# A nanobody against a phage integrase domain

A glutamate set in a helix, with further acidic residues and a few hydrophobic ones around it, marked the site on the target, a phage integrase N-terminal SAM-like domain-containing protein from Haloarculaceae.

Target sequence: MDLDDRLSEYEAILKYFDEKESSLSDDVLELNQRVLRFFFIEAFPDLSPKETTTEHVRDFLSQLDERDLKHSSKRRYLEVLSAFFSYSLRDEDIGAISFNPPGIVLKTYPRKPESEQ

Starting nanobody (VHH): DVQLVESGGGLVQAGGSLRLSCAASGFTFSKYIMYWGRQAPGKGREWVSGITASGRYAAYASSVKGRFTISRDNAKNTLYLQMNNLKPEDTALYYCVKKNGAGGGRLRDVSYFDYWGQGTQVTVSS

Structure prediction before any mutation:
């Protein structure tokens, strides 16, 4: 799979895809690239993975609301981001990433939208 | 202890080729992104190339792209740099580089390079 050149500039992202290429389907790899590109290239173009905070993640959700993404799509984006940070936390080469901001936000993110409760 | 030992440098005429090697020990080589850096006399450290743990992805400084090829052999704990069409401006002390958890930033950012080898001198004459 060809990574976006702007994503391949980040060590944590390169290492994530280098590790996951052999274990994930092409469809899942494409979803991961799309979500990471949207977060790190489009929404926060000067933000590196080690600088990510829960505030960035909440801001991202607001930006997704402005684009009329469905609740299930927003939740899926959070799940992809959380998986990336969970991997990075455990990798001894990427040790500057010390917590999982999207995972923290996901814990309080309802499974169903307010309109369906 | 992490040890990185570079070899294969020397004196070469412009247009020539050299192949650098880096023997790594003291860590699980196959788990880490590895890098080549260089330092010319009187200048700061410069990122040259990086390669992922599996060897699947590699990246290069614009000044060397198309002329240099990074590779690794994880069974031999060895990193390589094939340098072709060498130019006088490639003259530098070349270092094998490993990060130790202080990274997580950009590939080309040398301020996060934690371990440098002793270096091997490459001198390109006109």
């Amino acid at each position: 799979m060809d990574l976006d050149d702007r994503l391949s500039e980040y060590e944590a992202i390169l290492k994530y895809f280098d590790e996951k290429e052999s274990s994930l389907s092409d469809d899942v790899l494409e979803l991961n690239q799309r979500v990471l590109r949207f977060f790190f290239i489009e929404a926060f173009p000067d933000l590196s993975p080690k600088e990510t905070t829960t505030e960035h993640v909440r801001d991202f959700l607001s930006q997704l609301d402005e684009r009329d993404l469905k609740h299930s799509s927003k939740r899926r984006y959070l799940e992809v981001l959380s998986a990336f940070f969970s991997y990075s936390l455990r990798d001894e080469d990427i040790g500057a990433i010390s917590f999982n901001p999207p995972g923290i936000v996901l814990k309080t993110y309802p499974r169903k939208p307010e309109s369906e409760q | 202890d992490v040890q990185l030992v570079e070899s294969g440098g020397g004196l070469v005429q412009a247009g020539g080729s050299l192949r650098l090697s880096c023997a790594a020990s003291g860590f699980t080589f196959s788990k880490y992104i590895m890098y080549w850096g260089r330092q010319a006399p009187g200048k700061g450290r410069e990122w040259v190339s990086g390669i992922t743990a599996s060897g699947r992805y590699a990246a290069y400084a614009s000044s060397v792209k198309g002329r240099f090829t990074i590779s690794r052999d994880n069974a031999k704990n060895t990193l390589y740099l094939q340098m072709n069409n060498l130019k006088p401006e490639d003259t530098a002390l070349y270092y094998c580089v490993k990060k130790n958890g202080a990274g997580g930033g950009r590939l080309r950012d040398v301020s996060y390079f934690d371990y440098w080898g002793q270096g091997t001198q490459v001198t390109v004459s006109s």

That glutamate was the target's E11. Residues are numbered sequentially along each chain, not by an antibody convention. All structures and outcomes here were computed, and none was confirmed by experiment. Each round altered the best design so far, called the parent sequence, and was judged against it.

Round 1. The nanobody received Y to R at position 32, A to R at 53, S to R at 54 and Y to Q at 57. Y32, in CDR1, had touched the target's E92 and D93. In CDR2, A53 had grazed K15 and D18, S54 had hydrogen-bonded to D18, and Y57 had met L3, L14, F17, D18 and E21. The variant was a poorer predicted binder and was dropped. The pose shifted, and R32 and R53 formed salt bridges, but R54 lost the bonds to D18 and Q57 reached only M1. Added charge pairing apparently could not repay these losses.

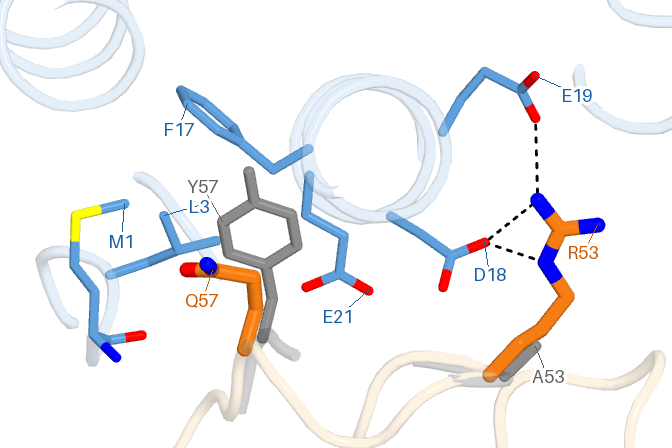
Y57Q and A53R near target M1, L3, F17, D18, E19 and E21, with the old binder laid onto the new pose (old side chains gray, new ones orange, target blue). Throughout, dashed lines are the polar contacts of just the one model drawn; the description keeps to bonds found in a majority of the models.

Round 2. The replacements were A to P at position 53, R to I at 56 and G to M at 103. A53 had lain near the target's K15 and D18, R56 had formed a salt bridge with D18 and rested on E21, and G103, in CDR3, had skimmed E11, K50 and A96. Predicted binding was improved, and this became the parent sequence. P53 remained peripheral, I56 kept the E21 contact, and M103 packed on E11. Nonpolar packing may have outweighed the lost salt bridge, though no single replacement could be credited.

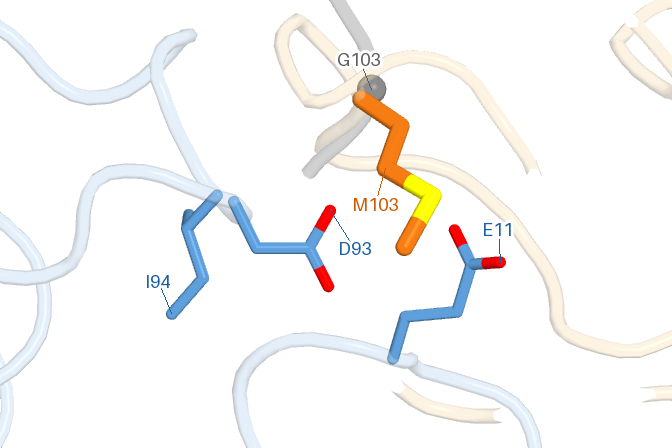
G103M with target E11, D93 and I94.

Round 3. CDR2 took T to D at position 52, P to I at 53 and G to D at 55. T52 had packed on the target's L14 and D18 and hydrogen-bonded to the latter, while the other two had hardly reached D18. The variant was predicted to bind far worse and was discarded. It had no reliable pose, plausibly because two new carboxylates would repel D18.

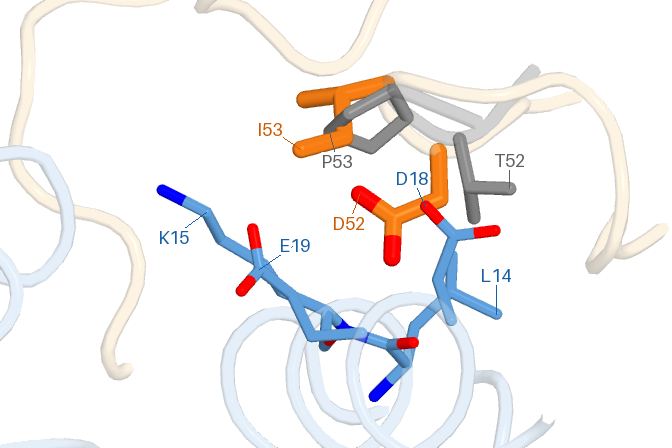
T52D and P53I with target L14, K15, D18 and E19.

Round 4. This round combined K to N at position 31, I to D at 33, I to M at 56 and R to T at 106. On the target, K31 had bonded through its backbone to K15, I33 had touched E11 and K15, I56 had met E21, and R106 had engaged Y10. Predicted binding was greatly reduced, and the parent sequence stayed. No dependable complex emerged. An aspartate beside E11 and the loss of R106 were both possible causes.

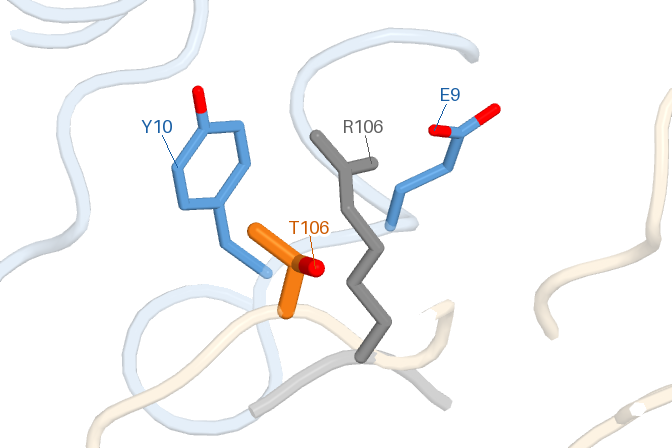
R106T with target E9 and Y10.

Round 5. The sole replacement was Y to R at position 35, where the tyrosine had hydrogen-bonded to the target's E11. It was predicted to be harmful and was not kept. R35 did form a salt bridge with E11, so the contacts did not explain the result. Removing water from a charged group may have cost more than the bridge returned.

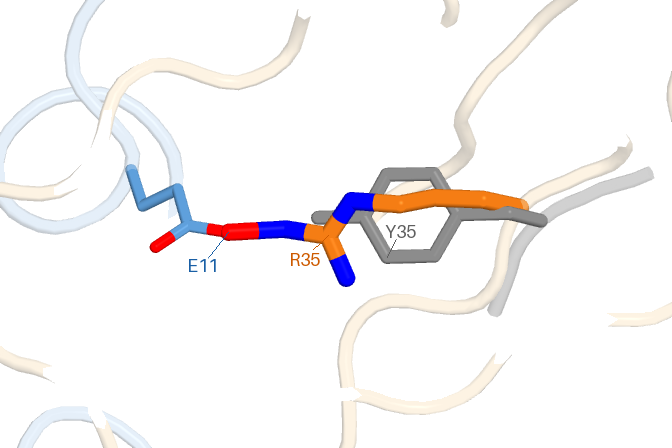
Y35R with target E11.

Round 6. Y to K at position 32 accompanied M to W at 103 and G to Y at 105. Y32 had rested on the target's D93 and M103 on E11, while the backbone of G105 had hydrogen-bonded to E11. The result, expected to be a much weaker binder, was set aside. Its placement was uncertain, perhaps because two large rings crowded a loop lying close against the target.

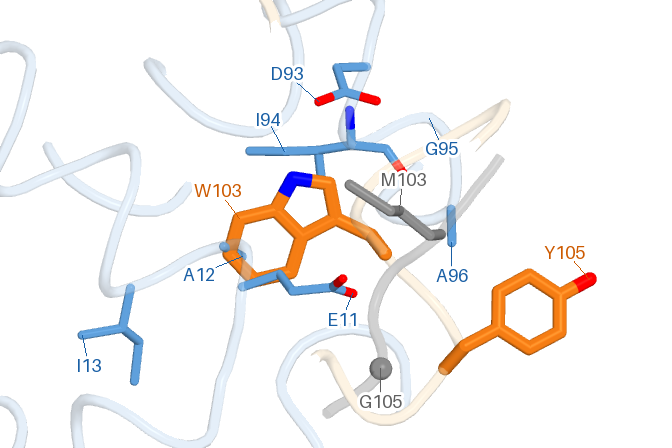
M103W and G105Y, laid onto the earlier design's pose, with target E11, A12, I13 and D93 to A96.

Round 7. The replacements were Y to E at position 32, P to V at 53, M to G at 103 and S to N at 111. Y32 had touched the target's D93, P53 had brushed K15 and D18, M103 had covered E11, and S111 had had no steady partner. This was a poorer predicted binder, so the parent sequence stood. V53 and G103 made backbone hydrogen bonds, but E32 held no contact and the nanobody's K99 lost its salt bridge to E11. Weaker engagement of E11 and a new acid near D93 may both have contributed.

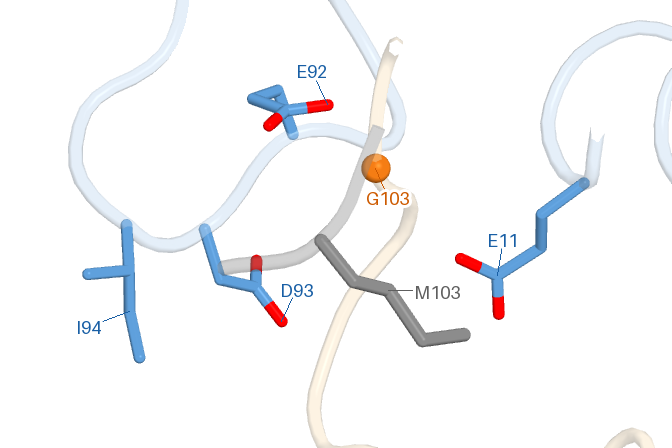
M103G with target E11, E92, D93 and I94.

Round 8. S to T at position 54 altered a residue whose backbone and hydroxyl had both bonded to the target's D18. Predicted binding was essentially unchanged, and the parent sequence was retained. T54 preserved both bonds and added some packing on D18, suggesting that the extra methyl group fitted but offered little.

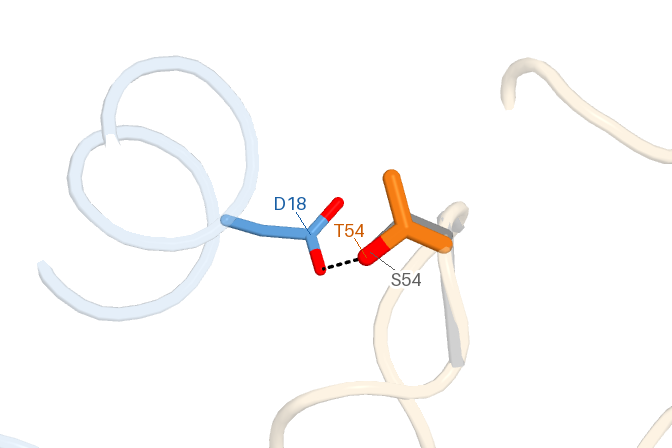
S54T with target D18.

Round 9. Y to K at position 32 was joined by T to H at 52, I to R at 56 and R to F at 106. The old residues had contacted, respectively, the target's D93, L14 and D18, E21, and Y10. The variant was predicted to bind much worse and was abandoned. With no trustworthy pose, the cause stayed open, although histidine may have been too bulky at 52 and phenylalanine lacked arginine's polar group.

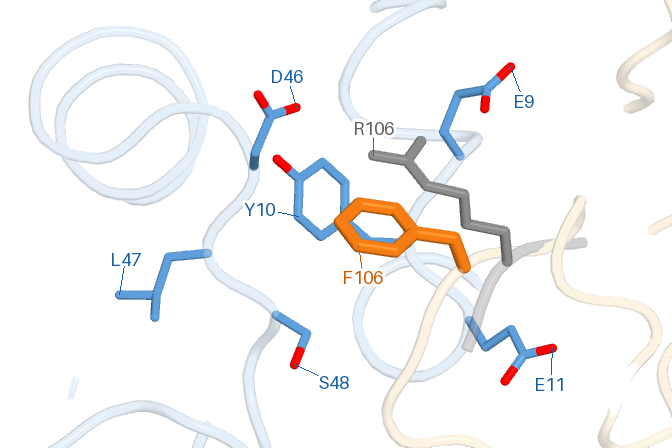
R106F with target E9, Y10, E11, D46, L47 and S48.

Round 10. Y to L at position 57 exchanged a ring that had lain on the target's L3, L14, F17 and D18 and hydrogen-bonded to E21. Predicted binding was reduced, and the tyrosine stayed. Leucine reached only L14 and F17. This patch seemed to favor a broad ring with a polar tip over hydrophobicity alone.

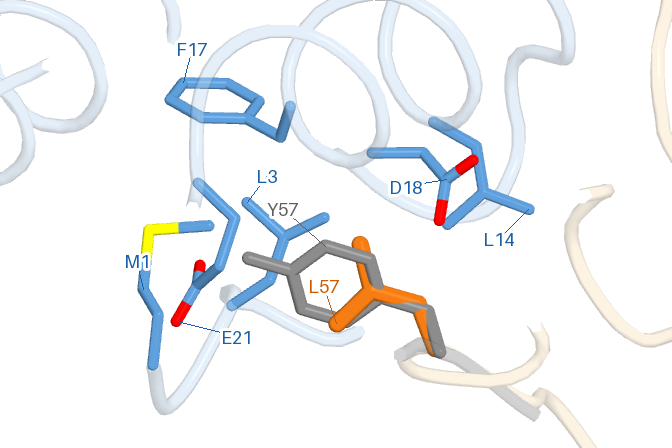
Y57L with target M1, L3, L14, F17, D18 and E21.

Round 11. The nanobody took Y to H at position 32, I to F at 33, S to T at 54 and R to P at 108. Y32 had met the target's D93, I33 had touched E11 and K15, S54 had bonded to D18, and R108 had paired with E9. The variant was a better predicted binder and became the parent sequence. H32 only grazed D93, but F33 extended to L14, P108 packed on E11, and CDR3 gained backbone bonds to the target's A12 and D93. Since T54 alone had made little difference, the gain probably arose among the other three.

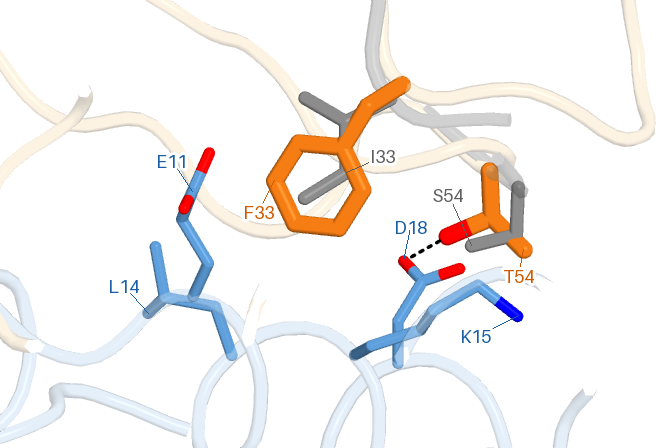
I33F and S54T with target E11, L14, K15 and D18.

Round 12. A to N at position 102 changed a CDR3 residue whose backbone had bonded to that of the target's D93. The replacement was predicted to be helpful and was carried forward. The backbone bond now went to I94, and the nanobody's R106 gained a hydrogen bond to Y10. Asparagine may have acted by adjusting the loop's shape, as its side chain showed no contact of its own.

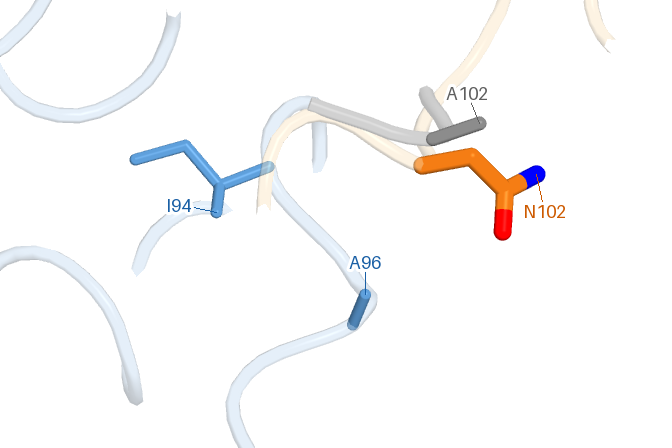
A102N with target I94 and A96.

Round 13. CDR3 received G to R at position 101 and G to M at both 104 and 105. G101 and G104 had made backbone bonds to the target's D93 and K50, while G105 had lightly touched Y10 and S48 to K50. The variant was expected to be a far weaker binder and was dropped. Both methionines found packing, including on P49, but R101 had no steady partner, and positions 102 and 103 lost their backbone bonds to I94. At least one glycine probably permitted a conformation that larger residues could not adopt.

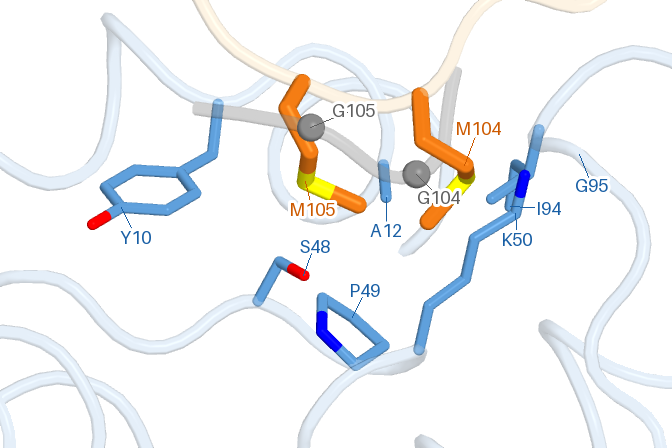
G104M and G105M with target Y10, A12, S48, P49, K50, I94 and G95.

Round 14. F to Y at position 33 added a hydroxyl to a ring that had packed on the target's E11, L14 and K15. The replacement was predicted to be harmless but no advance, so F33 remained. Y33 touched only E11, while the nanobody's Y57 gained contacts with M1, which perhaps offset the loss.

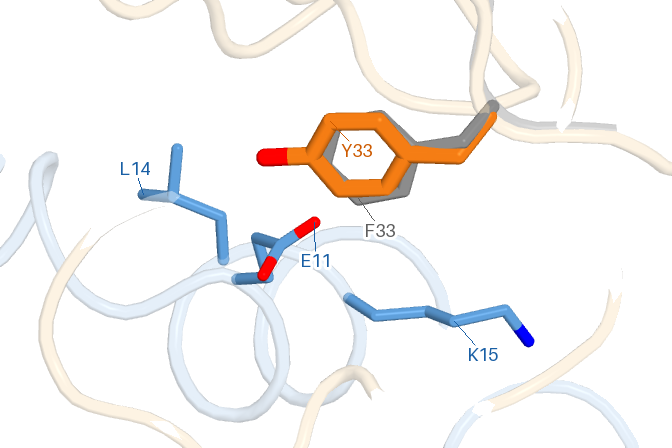
F33Y with target E11, L14 and K15.

Round 15. The replacement was R to L at position 106. By then the arginine had formed salt bridges with the target's E9 and D46, hydrogen bonds to Y10 and the P45 backbone, and packing against Y10 and D46 to S48. Predicted binding was sharply reduced, and the parent sequence stood. The pose shifted, L106 met only L14, and the nanobody's Y35 lost its bond to E11. The arginine had evidently anchored CDR3 through polar contacts that leucine could not make.

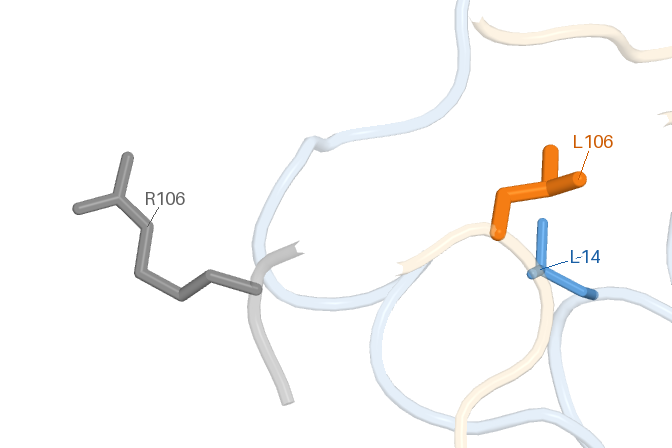
R106L and target L14, with the old binder laid onto the new pose.

The best design came from round 12 and carried the replacements of rounds 2, 11 and 12. It was a far better predicted binder than the start, with a confidently modelled interface.

Final sequence: DVQLVESGGGLVQAGGSLRLSCAASGFTFSKHFMYWGRQAPGKGREWVSGITPTGIYAAYASSVKGRFTISRDNAKNTLYLQMNNLKPEDTALYYCVKKNGNMGGRLPDVSYFDYWGQGTQVTVSS

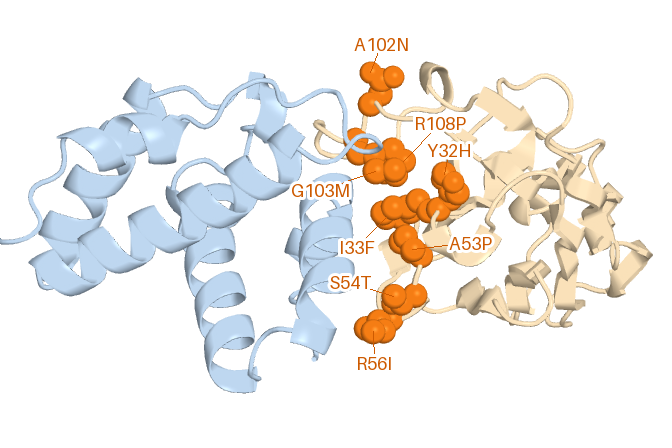
The whole final complex, with the target pale blue, the binder pale orange and side chains that differ from the start as orange spheres.

The predictions favored a binder that surrounded the target's E11, with a hydrogen bond from Y35, a salt bridge from K99, and packing from M103, P108 and an aromatic ring at 33. Beside D18 they favored small hydroxyl-bearing residues, threonine at 52 and serine or threonine at 54, with tyrosine at 57 spanning the L3, L14 and F17 patch. In CDR3 they favored arginine at 106 between the target's E9 and D46, asparagine at 102, and a glycine-rich backbone able to pair with D93, I94 and K50.

They disfavored leucine at 57 or 106 and, on the evidence of combined replacements, new acids near E11 or D18 and bulk in place of the glycines at 101, 104 and 105. Although the site was acidic, extra positive charge was not enough, and arginine at 35 lowered predicted binding even with its salt bridge formed.